Engineer: The target is phosphoglycerate mutase (2,3-diphosphoglycerate-dependent) from Hyphomicrobiales. Its site mixes arginines, lysines and acidic groups with exposed hydrophobic side chains, many on loops. How does an 81-residue minibinder accommodate both charge and grease?

Target sequence: MRDVLLLIRHGQTDWNLEGRFQGAREVPINAVGREQARRNGRVLPSLLGEHDWQFVASPLGRAQETMRIILENAGRPDQPFVTHDPLKEVCFGAWEARTLKELREADPEAVATRKRDKWNYVPPEGESYAMLAERFGEWFKTRQGRHVIVAHGGITRVALHLLSGMPSASVPQFFIPHDRIIAILDGKALVI

Starting binder: MIDLEEARKHFKGKSKKYKYNTEFQAHEDGVVLTLIDKKTGESYSVLINTETFEVQALVPLPEDVKEIVEEVVEYLKKQAQ

Predicted starting complex, target first:
């Protein structure tokens, strides 16, 4: 039996639109985000086939709402899913709710330091991508079989690093669209 | 310097003639442009780096989408001058 991972980013929020760091904050998906979730729901059945899948989500409300919309549009409105805390977005700590422009104005040195090494930089009271990769990796070691995961850009980036070999220096810059599904199988990633 | 609100206003007006609605999202490395087919809801997103103006697309883009992306890139270049 082959392990297959289908990774889906939650739909757009107004903080995505404004460029505000979200992290652990609860921000709901917006109307565009709901349409993105519907699109992914329409595509999902073609990927599932006749296999059994485990449906899991980040506990953050934006991920759970995205999963519900996906399931409704995949013809599975009664499909249960579970949440797992390790699937939360990378925590941005003191940077949450602020834009990069606001942070540059307040502390340009911190922004420049992070730009030089996004993988290891830890915002005050936050996490680095390296720390996120550790907690996702520890969670993933406990999993077997086929998973549909609705989570976040950070989670998708670290999954690409750990499971498809994307270099850690490239991962924080990798663009993760809200309206596509990333499939990881046999160390390869496909965008659907 | 890039003014995302001015880009939004500019392309909201121009998008009345496009097959697509335009959506601009801020990003650490630039601007995410999403084009949403007005009729079908199908969407295409690209990251436009606002320092280099390189475009990152993860899926093949239809020709009409590419043309709009190029128009947006040229607008942002002029804004940055």

Analyst: Position by position, comparing each edit with the template, the best design so far. All structures and binding outcomes here are computed, not measured.

Engineer: The first round is S45H, in the binder's third strand. What happens?

Analyst: Predicted affinity is essentially unchanged. Serine lies against the target's F175, whereas histidine meets P177 and hydrogen-bonds to D179. Elsewhere, binder H27 gains contacts while E23 and A26 lose theirs with the target's L17, so gains and losses may cancel. The template keeps serine.

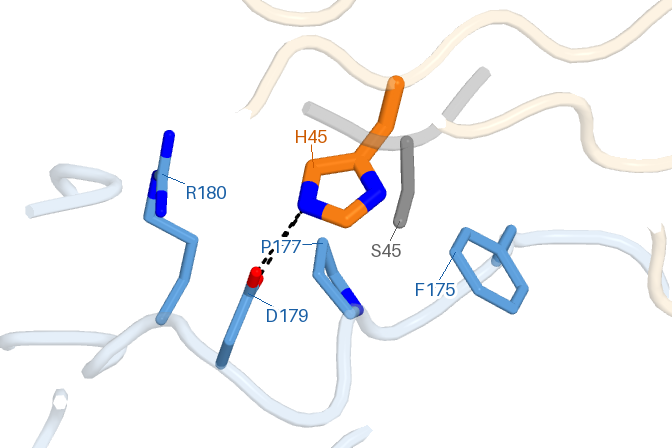
S45H near target F175, P177 and D179, with the old side chain gray, the new one orange and target residues blue. Only one of the repeated predictions is pictured each time, with dashes for its possible hydrogen bonds; some don't hold up in repeat predictions, and the text doesn't count them.

Engineer: What about reversing a charge on that strand with E42K?

Analyst: That is expected to be a weaker binder. Glutamate forms salt bridges with the target's R39 and R180, while lysine finds no lasting partner. A positive charge beside these arginines is probably repelled, and the edit is dropped.

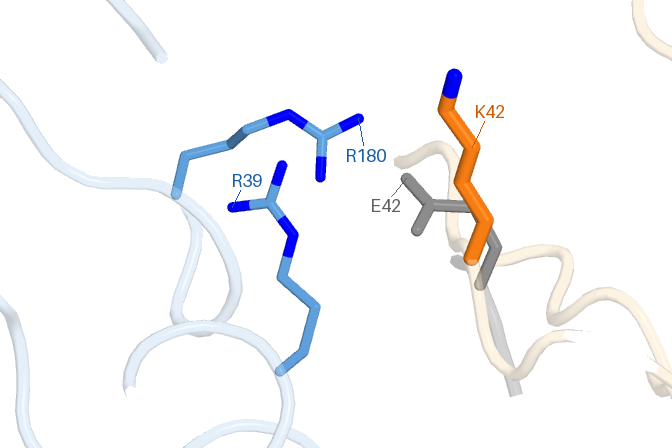
E42K beside target R39 and R180.

Engineer: And L47F, further along the strand?

Analyst: Predicted affinity holds about level. Phenylalanine rests against the target's F175, as leucine does, so either hydrophobic group seems to serve. Binder A26 loses its backbone hydrogen bond and E42 its bridge to R39, with no net effect. Leucine stays.

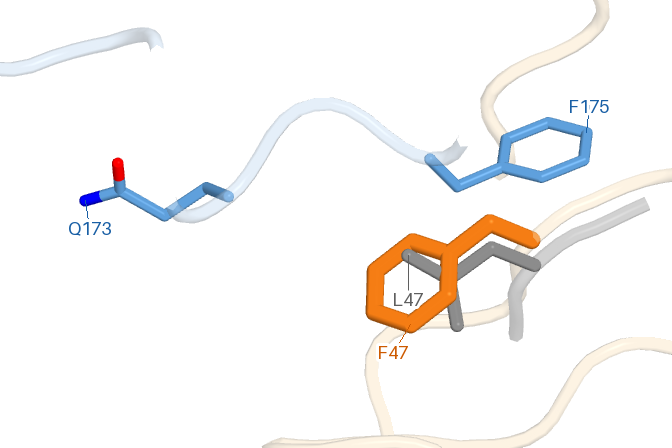
L47F with target Q173 and F175.

Engineer: How does H27I fare, in the loop after the binder's first strand?

Analyst: Predicted affinity decreases, so histidine remains. It only grazes the target's R157, and isoleucine has no steady contact. The neighbouring A26 loses its backbone hydrogen bond to target L17, but L47F loses that too without penalty, so the contacts leave the decline unexplained.

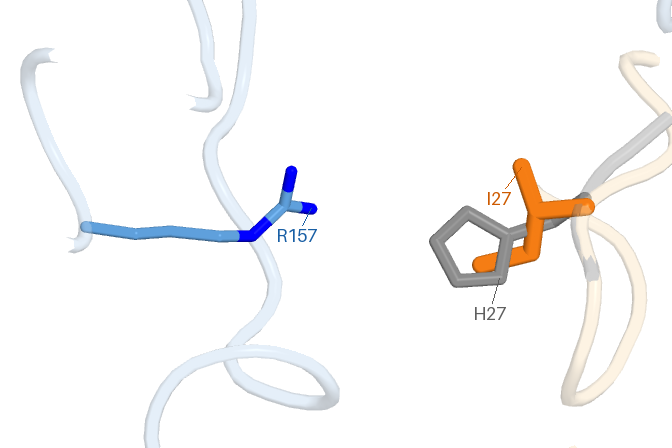
H27I near target R157.

Engineer: E42D shortens the acid. Does that matter?

Analyst: Predicted affinity hardly moves, and the template keeps glutamate. Aspartate gives up the salt bridges to target R39 and R180 and merely brushes R39. This suggests that lysine's problem is its positive charge more than the missing bridges.

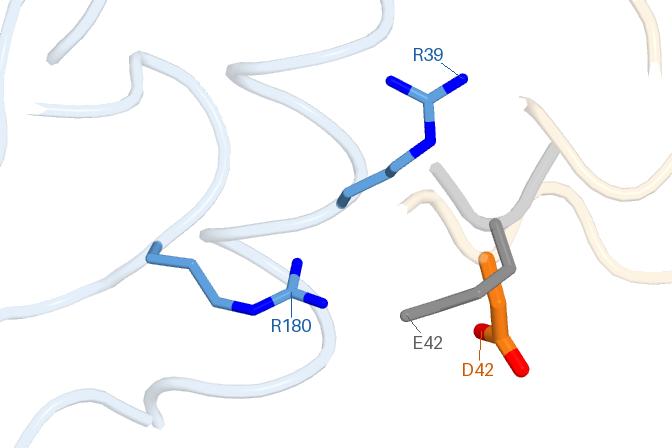
E42D with target R39 and R180.

Engineer: What does S43H do next door?

Analyst: It is expected to bind about as well as the template. Serine's hydrogen bond to target D179 gives way to histidine's contact with Q36 and D179, while the backbone bond to R180 persists. Binder S45 picks up a hydrogen bond to D179, perhaps compensating. The edit is not kept.

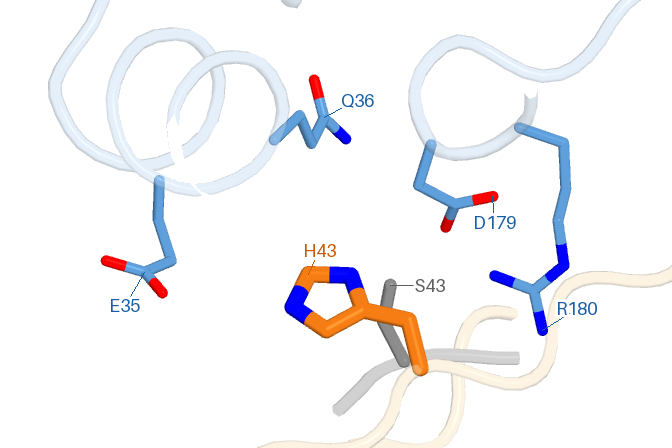
S43H among target Q36, D179 and R180.

Engineer: What comes of E28K, in the binder loop beside H27?

Analyst: Predicted affinity decreases sharply, and the edit is rejected. Glutamate lies against the target's F21 and L100 and forms salt bridges with R114 and K118. With lysine, the binder cannot be placed reliably, so no new contacts can be described. Repulsion from those positive residues is a likely cause.

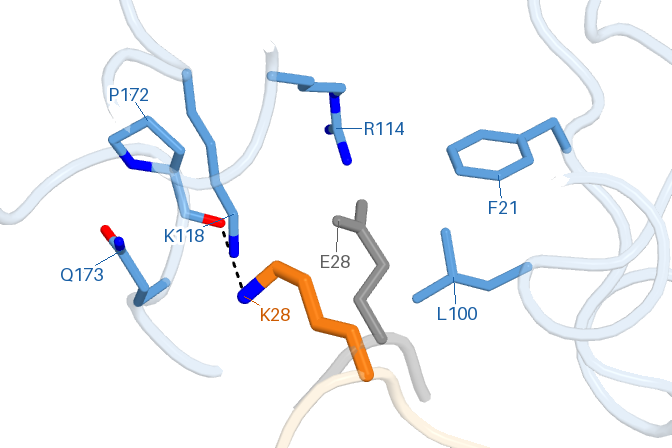
E28K with target F21, L100, R114 and K118.

Engineer: And an uncharged residue there, E28I?

Analyst: This too is expected to be a much weaker binder, so glutamate stays. Isoleucine only skims the target's F21, L100, R104, R114 and K118, and the salt bridges are gone, as is binder A26's backbone bond. Avoiding a positive charge is apparently insufficient here: the acid itself seems to matter.

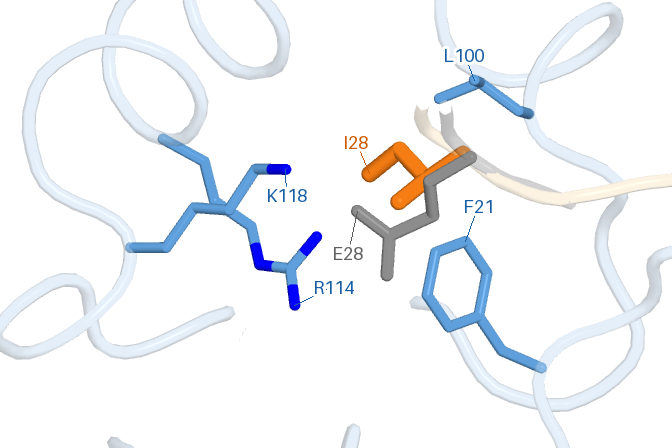
E28I with target F21, L100, R114 and K118.

Engineer: How about A26V, in the first strand?

Analyst: Predicted affinity increases greatly, and this becomes the template. Alanine makes a backbone hydrogen bond with target L17, whereas valine nestles against E18 and G19. Binder Q25 gains a hydrogen bond to H178, and S43 and S45 gain contacts with D179. Valine's branched side chain favors strand geometry and may seat the whole sheet better.

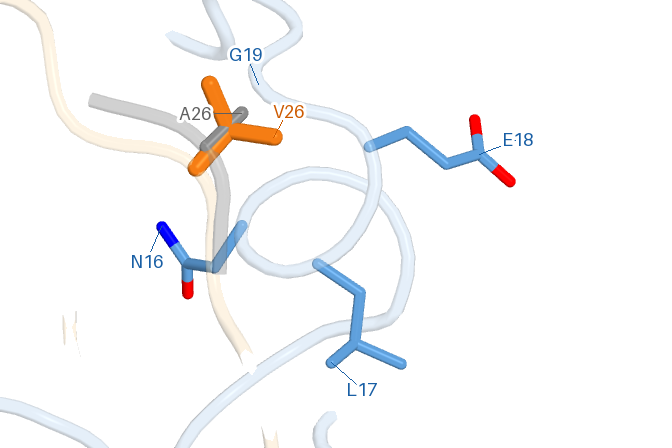
A26V against target L17, E18 and G19.

Engineer: What if that side chain grows, with V26W?

Analyst: The result is expected to be a far weaker binder. Tryptophan touches the same target residues, E18 and G19, and binder D29 and E51 even gain salt bridges. The contacts show no obvious loss, though the large ring may fit poorly so near the target's backbone. Valine is retained.

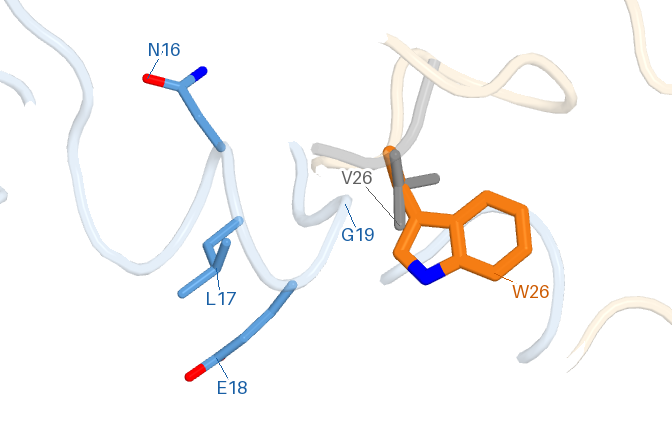
V26W against target E18 and G19.

Engineer: And V59I, in the loop after the binder's fourth strand?

Analyst: Predicted affinity decreases, and the edit is discarded. Both side chains sit against the target's R180 and V191, so the contacts don't account for the difference. There may be little room for an extra carbon.

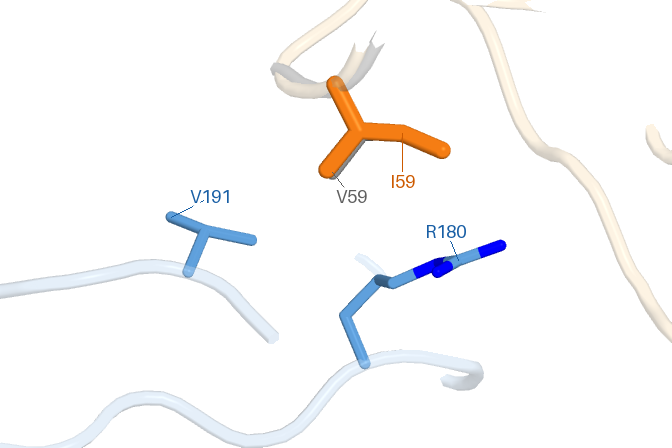
V59I beside target R180 and V191.

Engineer: Where does S45Q leave the design?

Analyst: With lower predicted affinity, so serine stays. In this template it hydrogen-bonds to target D179. Glutamine instead bonds to the backbone of H178 and leans on F175, H178 and D179. Binder I36 and Y44 gain contacts, but L58 loses F175. The longer side chain may disturb that hydrophobic packing.

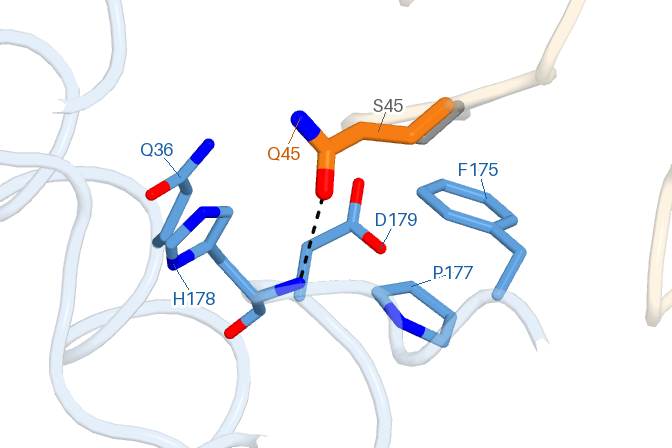
S45Q with target F175, H178 and D179.

Engineer: What is the effect of V26E?

Analyst: A steep decrease in predicted affinity rules it out. Glutamate still meets the target's E18 and G19, but the contacts that Q25, S43 and S45 gained with valine disappear. An acid beside E18 is plausibly repelled. Taken with alanine and tryptophan, this points to a compact, branched, nonpolar residue.

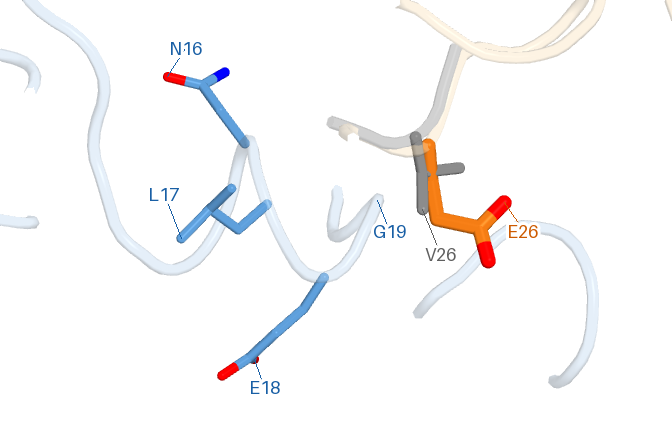
V26E next to target E18 and G19.

Engineer: How does V59W compare with the template?

Analyst: It is expected to be a much weaker binder and is set aside. Tryptophan keeps target V191 but trades R180 for I192. Across the interface, binder Q25 loses its bond to H178 and S43 its packing against D179, despite new contacts with Q12 and L17. The bulk may shift the binder, consistent with isoleucine's smaller penalty.

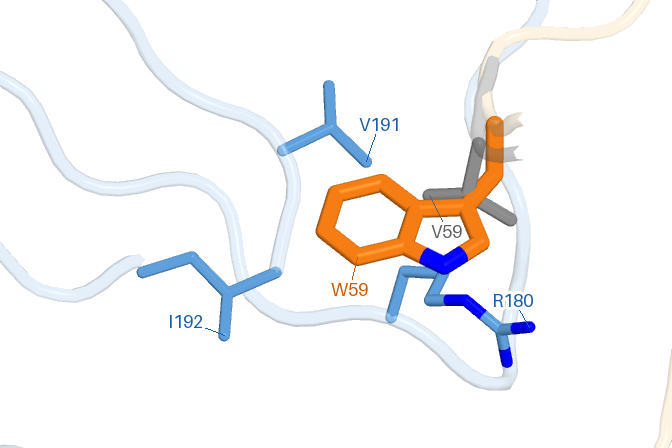
V59W with target R180, V191 and I192.

Engineer: And placing a charge in the third strand with L47K?

Analyst: Predicted affinity decreases, leaving leucine in place. Lysine preserves the contact with target F175 and adds a hydrogen bond to the backbone of Q173. That bond may not repay the cost of drawing a charged group out of water beside an aromatic ring.

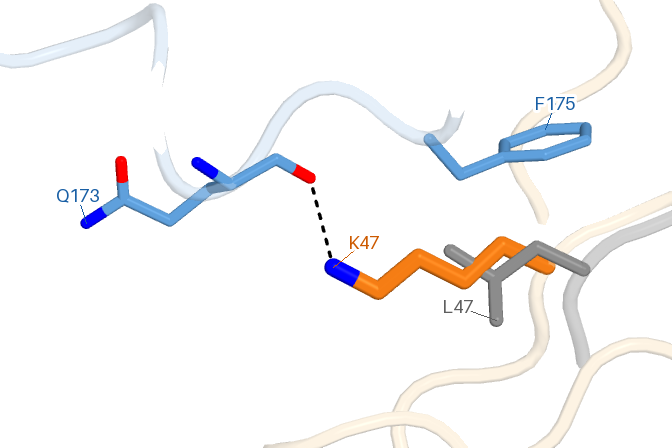
L47K with target Q173 and F175.

Engineer: What does E23Y bring to the first strand?

Analyst: An increase in predicted affinity, making it the new template. Glutamate touches the target's L17 and V32, while tyrosine touches V32 alone. An aromatic ring probably suits that nonpolar surface better than a carboxylate does, even without any new partner.

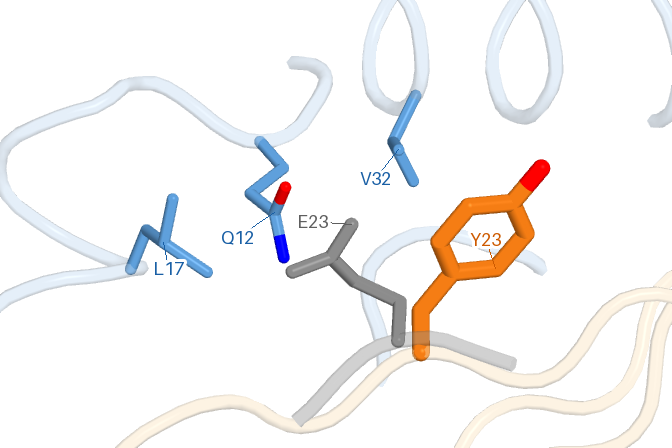
E23Y near target L17 and V32.

Engineer: How does the binder's loop take E28P?

Analyst: The design is expected to be a weaker binder, so glutamate is kept. Proline loses the salt bridges to target R114 and K118 and only just reaches L100, while binder Q25 loses its bond to H178. As with lysine and isoleucine, the missing acid is a likely contributor.

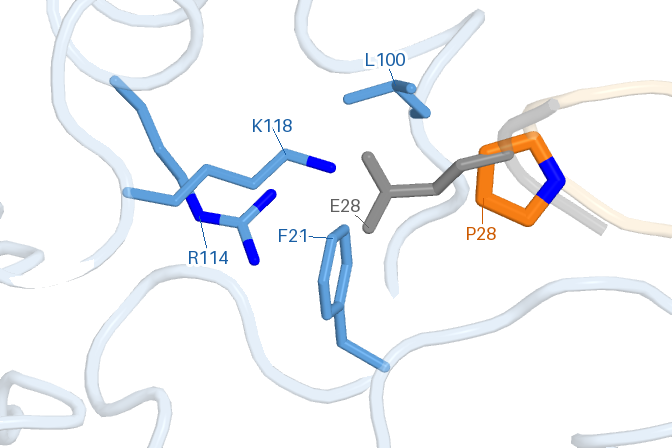
E28P with target L100, R114 and K118.

Engineer: And L47M?

Analyst: Predicted affinity stays about the same, as does the template. Methionine covers the target's F175 like leucine, and binder S45 also comes into contact with that ring. The position appears to accept nonpolar side chains of several shapes.

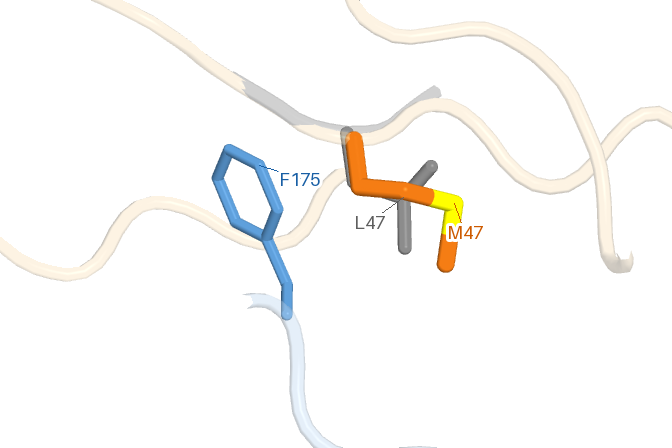
L47M against target F175.

Engineer: Which design comes out best overall?

Analyst: The one carrying A26V+E23Y. It is expected to be a much stronger binder than the start, and its interface is modelled with confidence.

Final binder: MIDLEEARKHFKGKSKKYKYNTYFQVHEDGVVLTLIDKKTGESYSVLINTETFEVQALVPLPEDVKEIVEEVVEYLKKQAQ

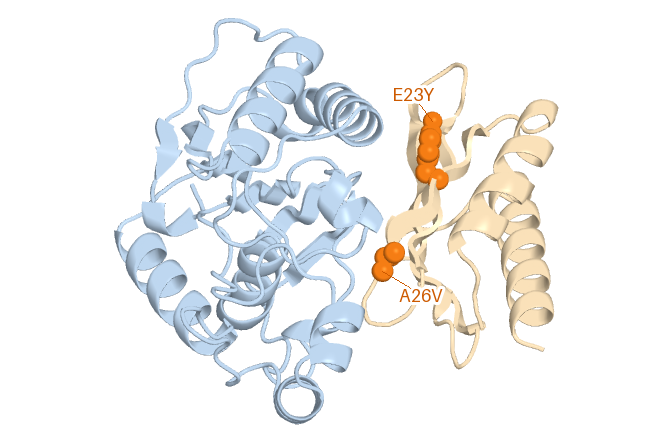
The final complex, with the target pale blue, the binder pale orange and the changed side chains, Y23 and V26, as orange spheres.

Engineer: So what does this target want from a binder?

Analyst: The predictions favor an acid at binder position 28, facing the target's R114 and K118, and valine at 26, against E18 and G19. They prefer tyrosine to glutamate at 23, over the target's V32, and valine at 59, beside R180 and V191. Position 47 suits leucine, phenylalanine or methionine against F175. Either acid serves at 42, and serine or histidine at 43 and 45, near D179.

Binder R8 and Q25 add hydrogen bonds in the model, and binder V32 and L58 help cover F175, though none of these is tested by an edit.

The predictions disfavor lysine at 28, 42 or 47, isoleucine or proline at 28, tryptophan or glutamate at 26, larger side chains at 59, glutamine at 45 and isoleucine at 27. Overall, they favor acids facing the target's positive patches and nonpolar groups sized to fit, since extra contacts alone do not reliably raise predicted affinity.